User: One arginine stands out in this site on a glyoxalase from Actinomycetes, the only basic side chain among many acidic and hydrophobic ones. How does my 67-residue minibinder meet that surface?

Target: MSLHFEVVITCFLRDDTPDTVLNAVRWHLGLIADRPAGLDADEHMCPMLLPDPDSRLPGGDVASLRRQSRDRAAGAEFGWGLLSRNYWLDDEMGELATILDLLAPHVEEPGYGGFFREEFDGKPTVLTFRNGTRGATN

Starting binder: LTPEELAIFDFTEEDFAPDADLDALKKRLKAKMAQLREEIKDREKLKTAARISFDILARLNDVARNQ

The two are predicted to dock like this:
């Protein structure tokens, strides 16, 4: 028996996030082909945020990392807007913690970071970022 | 994580010691999740196992950060 999860990660990374981290995220999203030098291959064996062309989620998977303005009032402040949505098999759920720990030290705004839910559950487990760490609440 | 939840994966509180061999424990966690996926036939139990695997890896990563 296999279960699938909808996994959403959404956050802003600080504009000064090191290129090594941004490239690790790009590689996980499938935006670049080669694992960056310096990224631990045992912890990061394969891209974990690749959009699945066979996703059963409504609207499919999403992979997006873009530099964008965060200030709507006056002067520009920039950040790296991350949005991923993935259709994960149940035995991939442990790997989510590794992805969140890659991101957490660099998240600019503490708070909501996305969620995961089994595809037929109505109540998600909410992901949070706070003080450079990740959390999960149901 | 409760002792009962840890026991599903053959973990105990002692596994999270500051000097733990984290690479070995992560491989153990992964192997156990693959085993449970083959053995568990109850939807709710498998869903619970998947959530616990996330919680355990998160805690192992916390230990790694403090080494």
């Amino acid at each position: 028996m296999s279960l699938h999860f909808e996994v959403v990660i959404t956050c802003f990374l600080r504009d000064d996030t090191p290129d090594t981290v941004l490239n690790a995220v790009r590689w996980h999203l499938g935006l670049i082909a080669d694992r960056p030098a310096g990224l631990d291959a045992d912890e990061h064996m394969c891209p974990m945020l690749l959009p699945d062309p066979d996703s059963r989620l409504p609207g499919g998977d999403v992979a997006s990392l873009r530099r964008q303005s965060r200030d709507r009032a006056a002067g520009a402040e920039f950040g790296w807007g991350l949005l991923s949505r993935n259709y994960w098999l149940d035995d991939e759920m442990g790997e989510l913690a590794t992805i969140l720990d890659l991101l957490a030290p660099h998240v600019e705004e503490p708070g909501y970071g996305g969620f995961f839910r089994e595809e037929f559950d109505g109540k998600p487990t909410v992901l949070t970022f706070r003080n450079g760490t990740r959390g999960a609440t149901n | 994580l409760t002792p009962e939840e840890l026991a599903i994966f053959d973990f105990t509180e002692e596994d999270f010691a500051p000097d733990a061999d984290l690479d070995a424990l992560k491989k153990r966690l992964k192997a156990k999740m693959a085993q449970l996926r083959e053995e568990i036939k109850d939807r709710e139990k498998l869903k619970t196992a998947a959530r616990i695997s996330f919680d355990i890896l998160a805690r192992l990563n916390d230990v790694a950060r403090n080494q």

Reply: That is the target's Arg134, which pairs with Asp62 on binder helix 3. The same helix lays Ala50, Phe54 and Leu57 across a largely hydrophobic patch, while binder helix 2 offers Lys26, Lys30 and Arg37 to acidic target residues. These structures and all the binding effects that follow, however plausible, are computed rather than measured.

User: The first candidate is F54I. The binder's Phe54 rests against target Leu96, Ala97, Leu100, Phe116 and Ala136. Does the variant hold on more tightly?

Reply: Seemingly not; its predicted grip loosens. No reliable bound arrangement emerges, so its contacts are unknown. The shorter, branched isoleucine probably cannot cover the patch as the ring does.

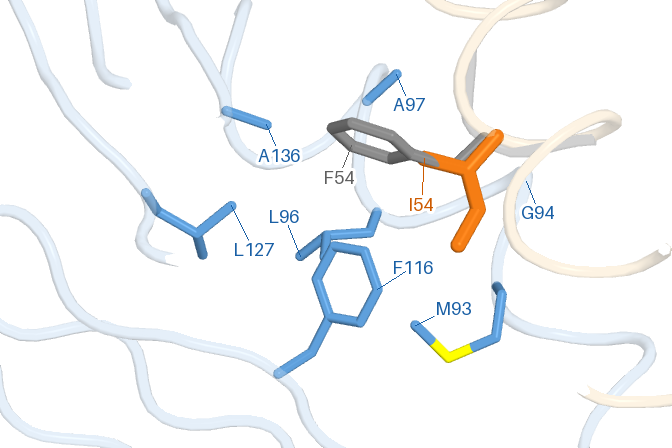
F54I laid onto the earlier pose, with the old side chain gray, the new one orange and target residues, including Leu96, Ala97 and Phe116, blue. Throughout, dashed lines are the polar contacts of just the one model drawn; the text goes by what most predictions agree on, which may be fewer bonds.

User: The binder's Asp42, in a loop, just grazes target Met1. For binding, is D42L an upgrade or a downgrade?

Reply: A large predicted downgrade, with no dependable placement on the target. So faint a contact doesn't explain that, though aspartate may help shape the turn into helix 3.

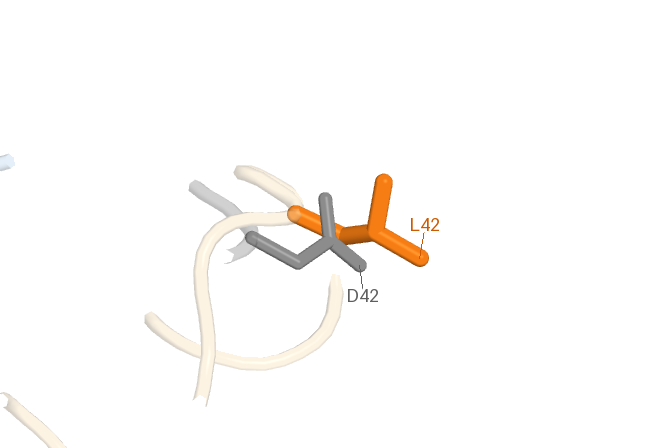
D42L, with no target residue near enough to be drawn.

User: What happens to affinity when D62E is introduced into binder helix 3, at the salt bridge with target Arg134?

Reply: Predicted affinity falls sharply, and the binder's position becomes uncertain. Glutamate keeps the charge but adds a carbon, which suggests that reach matters in this pairing.

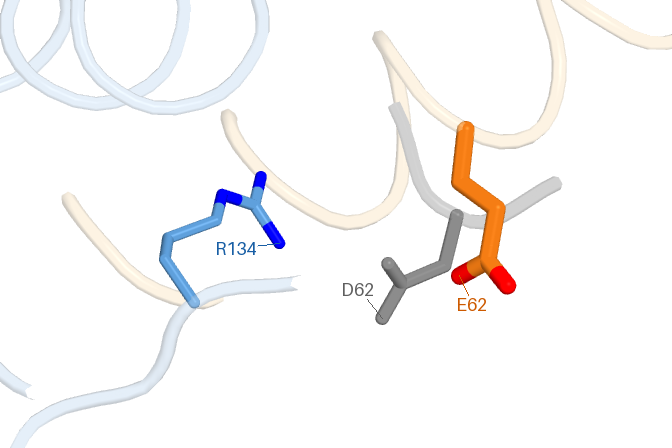
D62E beside the target's Arg134.

User: Nearby, the binder's Ala58 has a backbone hydrogen bond with that same arginine. How does A58L stack up against the current lead, still the starting design?

Reply: Far behind it on modelled binding. There is no trustworthy complex to inspect, but leucine may be too bulky where the helix runs so close to the target.

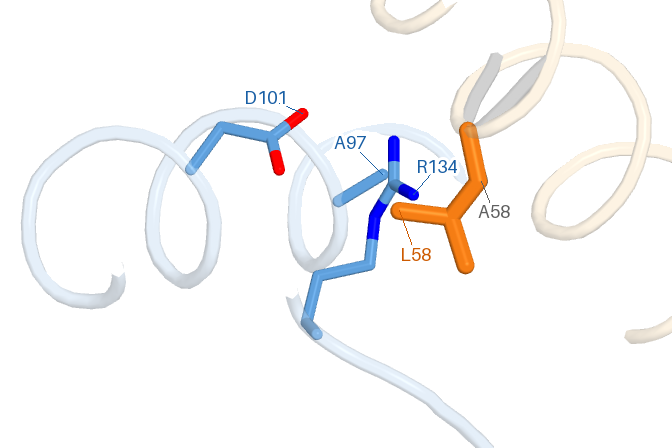
A58L laid onto the earlier pose, with target Ala97, Asp101 and Arg134.

User: Arg43, at the start of binder helix 3, lies against target Met1 and Leu3 and forms a salt bridge with target Glu118. Tell me what R43P does to affinity.

Reply: It lowers predicted affinity greatly, leaving the docking unresolved. Proline removes the charge and constrains the backbone, and that constraint could misdirect the helix as it leaves the loop.

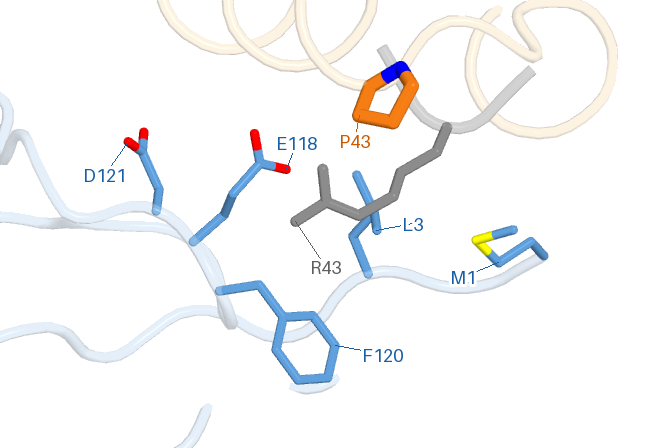
R43P with target Met1, Leu3 and Glu118.

User: Asn61 on binder helix 3 hydrogen-bonds to target Asp101. Would you expect N61R to help the binder engage?

Reply: No, it is expected to hinder engagement severely, and no convincing fit appears. Arginine might seem a natural partner for aspartate, but it may be too long here, and it brings positive charge near the target's Arg134.

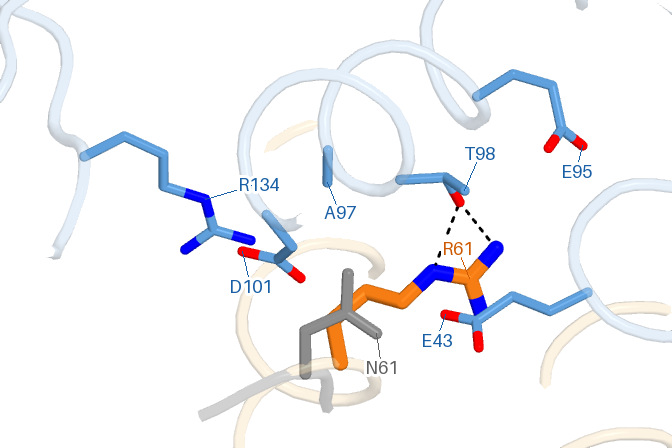
N61R among target residues including Thr98, Asp101 and Arg134.

User: Ser53, also on binder helix 3, only brushes target Met93 and Gly94. Does the S53K candidate hold on more tightly?

Reply: Seemingly not; its computed grip is far looser, with no settled binding mode. A long, charged lysine probably finds too little room against the target's helix.

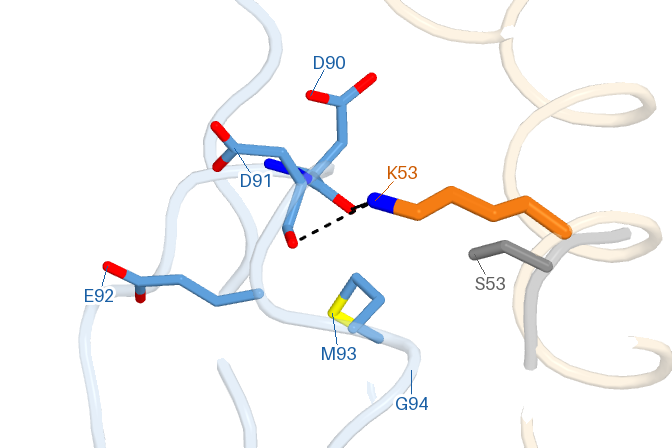
S53K near target Asp90, Asp91, Met93 and Gly94.

User: Back at binder Arg43, which meets target Met1, Leu3 and Glu118, is R43W an upgrade or a downgrade?

Reply: A steep downgrade in predicted binding. The new contacts cannot be read with confidence, but the broad, rigid ring may be hard to fit beside the target's N-terminus. The starting design remains the current lead.

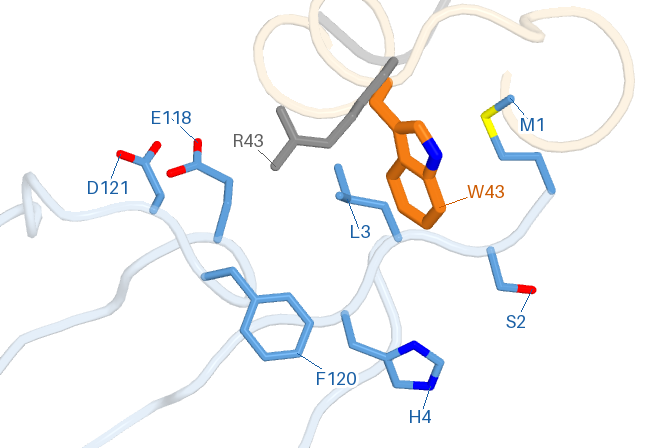
R43W with target Met1, Leu3, Glu118 and Phe120.

User: Asp23 on binder helix 2 makes no lasting contact with the target. What happens to affinity with D23K?

Reply: Predicted affinity rises substantially. Lys23 forms a salt bridge with the target's Asp42, and elsewhere binder Ala58 now nestles against target Arg134. The target loop here carries Asp40, Asp42 and Glu43, so reversing the binder's charge plausibly turns repulsion into attraction. This candidate becomes the current lead.

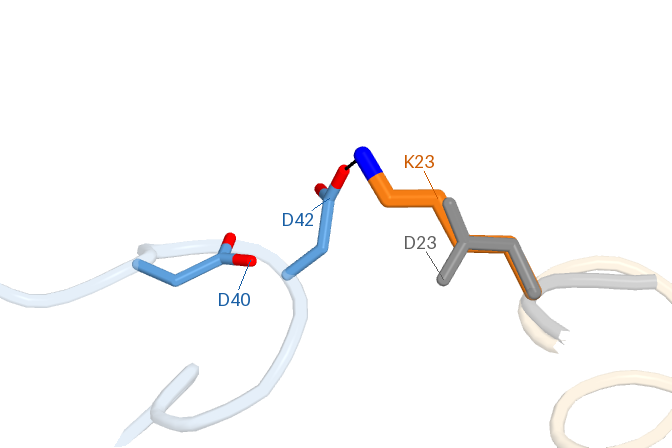
D23K with the target's Asp40 and Asp42.

User: On the same binder helix, Lys30 forms a salt bridge with target Glu95. How does adding K30E stack up against the current lead?

Reply: Far behind it on predicted binding, with no clear resting place on the target. Replacing an attractive pair with two facing acids is the likely cause.

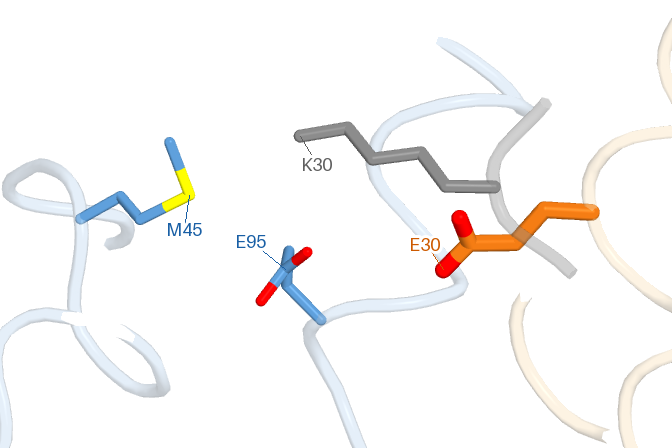
K30E with the target's Met45 and Glu95.

User: With D23K in place, tell me what D42L does to affinity. This is again the binder's loop aspartate that skims target Met1.

Reply: It again lowers computed affinity a great deal, and the complex is again ill defined. The same result in both backgrounds fits a structural role for this aspartate, though the contacts cannot confirm one.

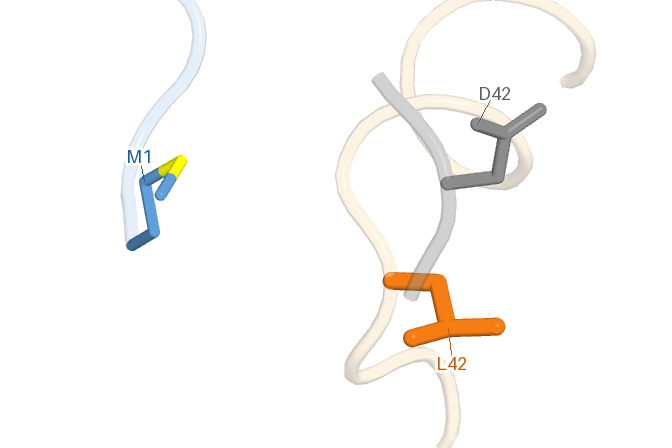
D42L beside the target's Met1.

User: Leu57 on binder helix 3 sits against target Gly94 and Ala97. Would you expect L57M to help?

Reply: Yes, it is predicted to help binding considerably. Met57 touches the same two residues, while binder Arg37 loses its packing against target Asp90 and binder Ala58 loses its backbone hydrogen bond to target Arg134. Those changes don't explain the gain; perhaps unbranched, flexible methionine settles better on the shallow glycine and alanine surface. The current lead is now D23K/L57M.

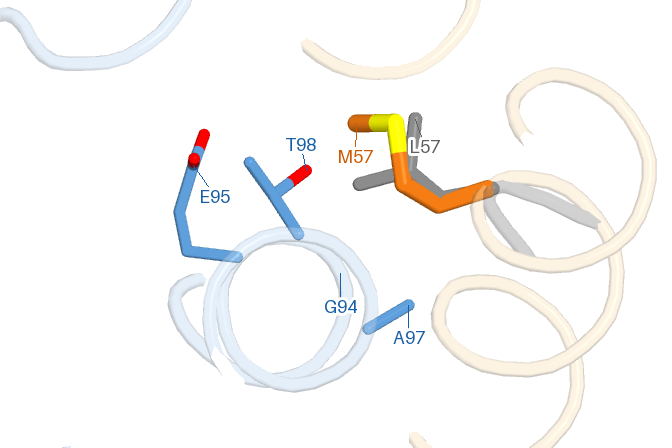
L57M with target Gly94, Glu95, Ala97 and Thr98.

User: Glu14 lies in a binder loop and has no regular partner on the target. Does the E14A candidate hold on more tightly?

Reply: Seemingly not; its predicted grip stays similar. Alanine finds no partner either, as would be expected away from the interface, and the swap is not kept.

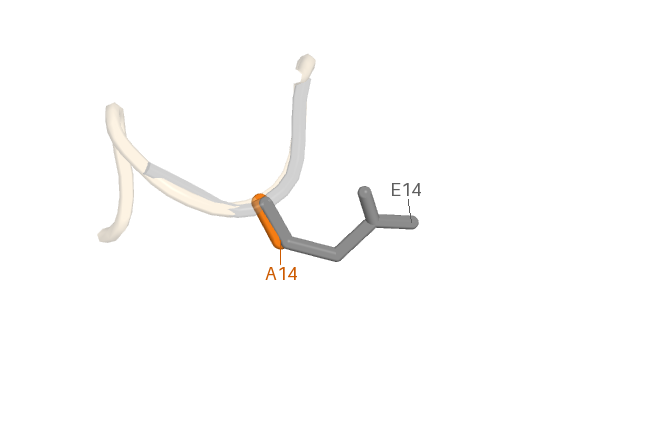
E14A, with no target residue close enough to show.

User: Binder Phe54 covers target Leu96, Ala97, Leu100, Phe116 and Ala136. Is F54L an upgrade or a downgrade?

Reply: A downgrade in modelled binding. Leu54 still reaches target Leu96, Ala97 and Phe116, but misses Leu100 and Ala136. Binder Ala58 also trades its packing against target Arg134 for a backbone hydrogen bond. With isoleucine and leucine both falling short, this patch seems to prefer the larger aromatic ring.

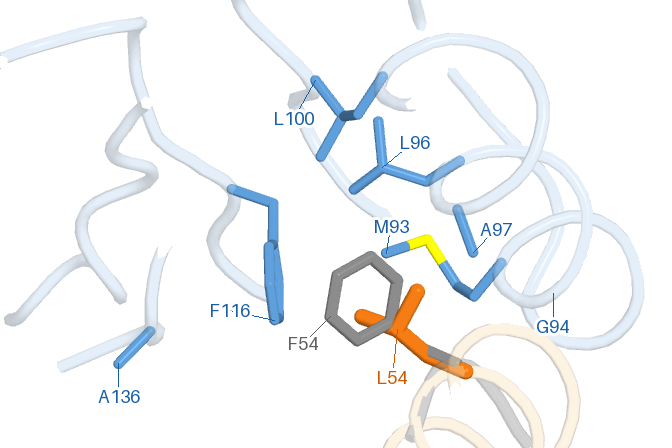
F54L with target Leu96, Ala97, Leu100, Phe116 and Ala136.

User: What happens to affinity when R43E reverses the charge of the binder arginine that touches target Met1 and Leu3 and pairs with Glu118?

Reply: Predicted affinity holds steady. The glutamate still lies against target Met1 and Leu3, but the salt bridge goes, as does the contact between binder Arg51 and target Phe116. That bridge apparently adds little in this background. The current lead is unchanged.

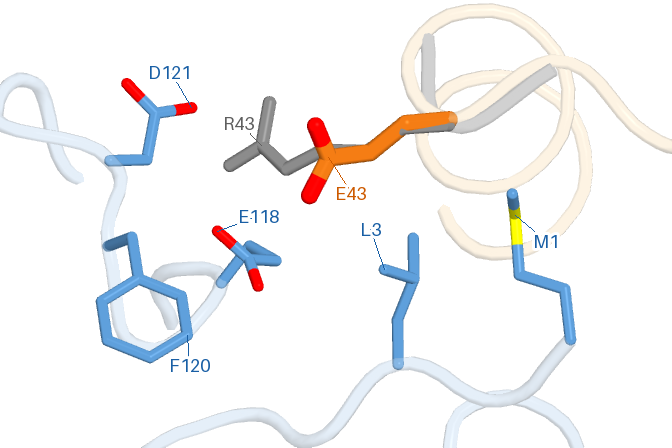
R43E with target Met1, Leu3, Glu118 and Asp121.

User: K30R keeps the positive charge where binder Lys30 pairs with target Glu95. How does it stack up against the current lead?

Reply: Ahead of it on predicted binding. Arg30 retains the salt bridge and also leans on target Met45, while binder Ala58 regains its backbone hydrogen bond to target Arg134. Arginine's longer reach and flat end probably add packing while preserving the charge that glutamate reversed. The current lead becomes D23K/K30R/L57M.

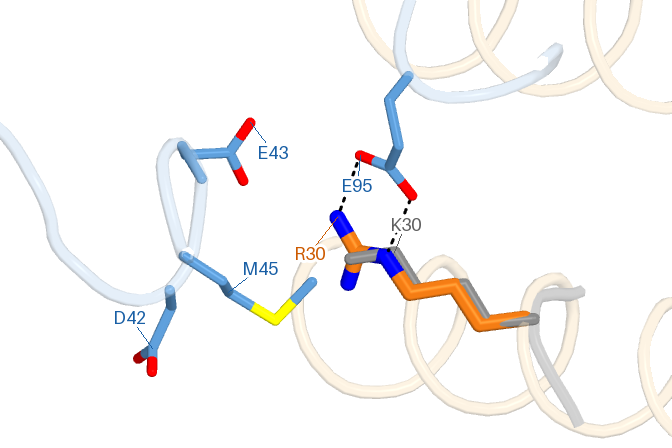
K30R with target Asp42, Glu43, Met45 and Glu95.

User: Arg51 on binder helix 3 rests on target Phe116. Tell me what R51G does to affinity.

Reply: It leaves computed affinity about the same. Glycine makes no persistent target contact, so the arginine's packing seems dispensable. The swap is not carried forward.

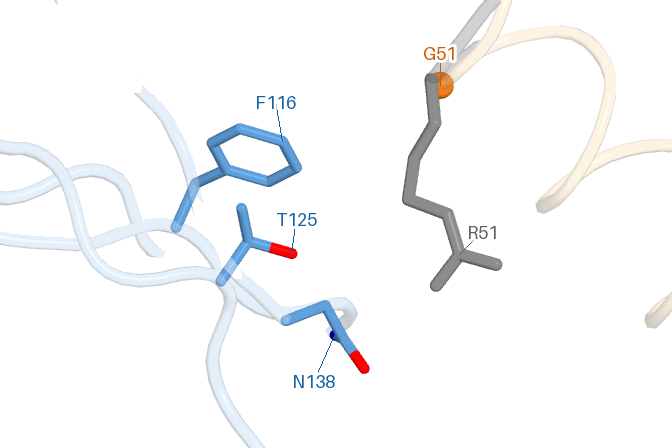
R51G with target Phe116, Thr125 and Asn138.

User: R43G removes the binder side chain that meets target Met1, Leu3 and Glu118. Would you expect that to help?

Reply: No, predicted engagement seems unaffected, and the current lead stands. Gly43 has only glancing contact with target Met1 and Leu3 and no salt bridge, while binder Glu44 no longer sits near the like-charged target Asp121. That relief could offset the losses, or the lost contacts may simply matter little.

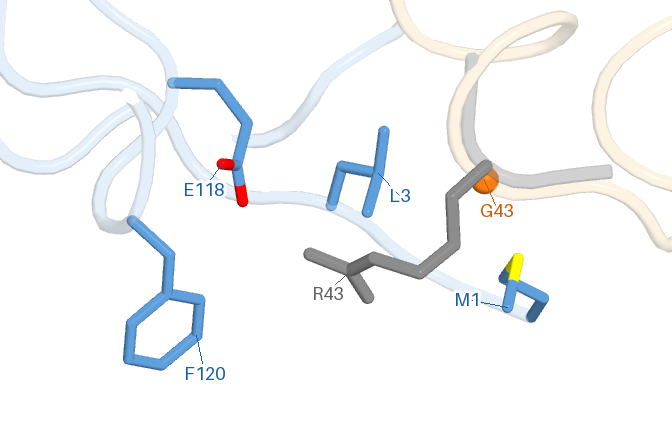
R43G with target Met1, Leu3, Glu118 and Phe120.

User: And with R43V replacing that binder arginine beside target Met1, Leu3 and Glu118, does the candidate hold on more tightly?

Reply: Seemingly not; its modelled grip stays similar, so arginine stays. Val43 contacts target Met1 and Leu3 without the salt bridge. Binder Lys47 shifts its packing from target Phe5 to Leu3, and binder Arg51 leaves target Phe116. Since glutamate, glycine and valine are tolerated, proline and tryptophan more likely suffer from rigidity and bulk than from lost charge. Those two are swaps in the starting design, however, which may be less forgiving.

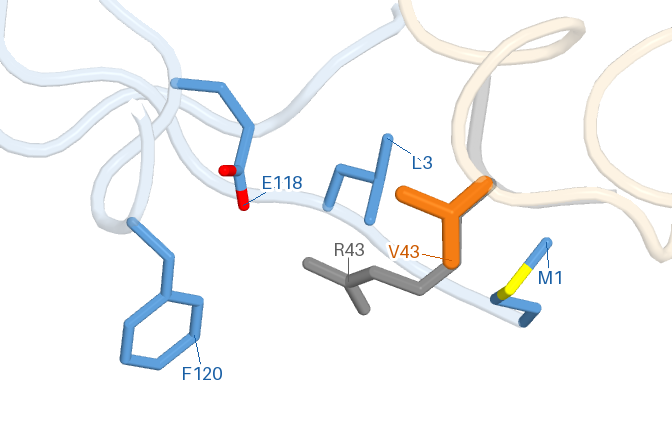
R43V with target Met1, Leu3, Glu118 and Phe120.

User: Which candidate is best overall?

Reply: D23K/K30R/L57M, which is predicted to bind far better than the start and has a confidently modelled interface.

Its sequence: LTPEELAIFDFTEEDFAPDADLKALKKRLRAKMAQLREEIKDREKLKTAARISFDIMARLNDVARNQ

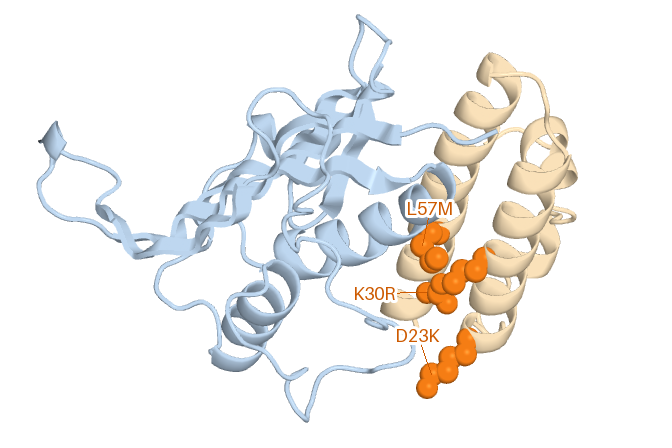
The whole final complex, with the target pale blue, the binder pale orange and the D23K/K30R/L57M side chains as orange spheres.

User: What does this target want from a binder?

Reply: The predictions favor positive charge along binder helix 2, facing the target's acids. Lys23 pairs with target Asp40 and Asp42, and Arg30 pairs with target Glu95 while touching Met45. Binder Lys26 meets target Glu43 and binder Arg37 meets target Asp90 and Asp91, though no swap tests either.

On binder helix 3, they favor phenylalanine at 54 to span the hydrophobic patch and methionine at 57 over target Gly94 and Ala97, flanked by small residues at 53 and 58. Short polar side chains suit the end of that helix, with Asn61 hydrogen-bonding to target Thr98 and Asp101, and Asp62 pairing with target Arg134. Binder positions 14, 43 and 51 appear to allow some variety.

The predictions argue against acids at binder positions 23 and 30, smaller aliphatic residues at 54, longer or bulkier side chains at 53, 58, 61 and 62, proline or tryptophan at 43, and leucine in place of the loop's Asp42. Even on so acidic a target, added positive charge seems to help only where it has both room and a partner.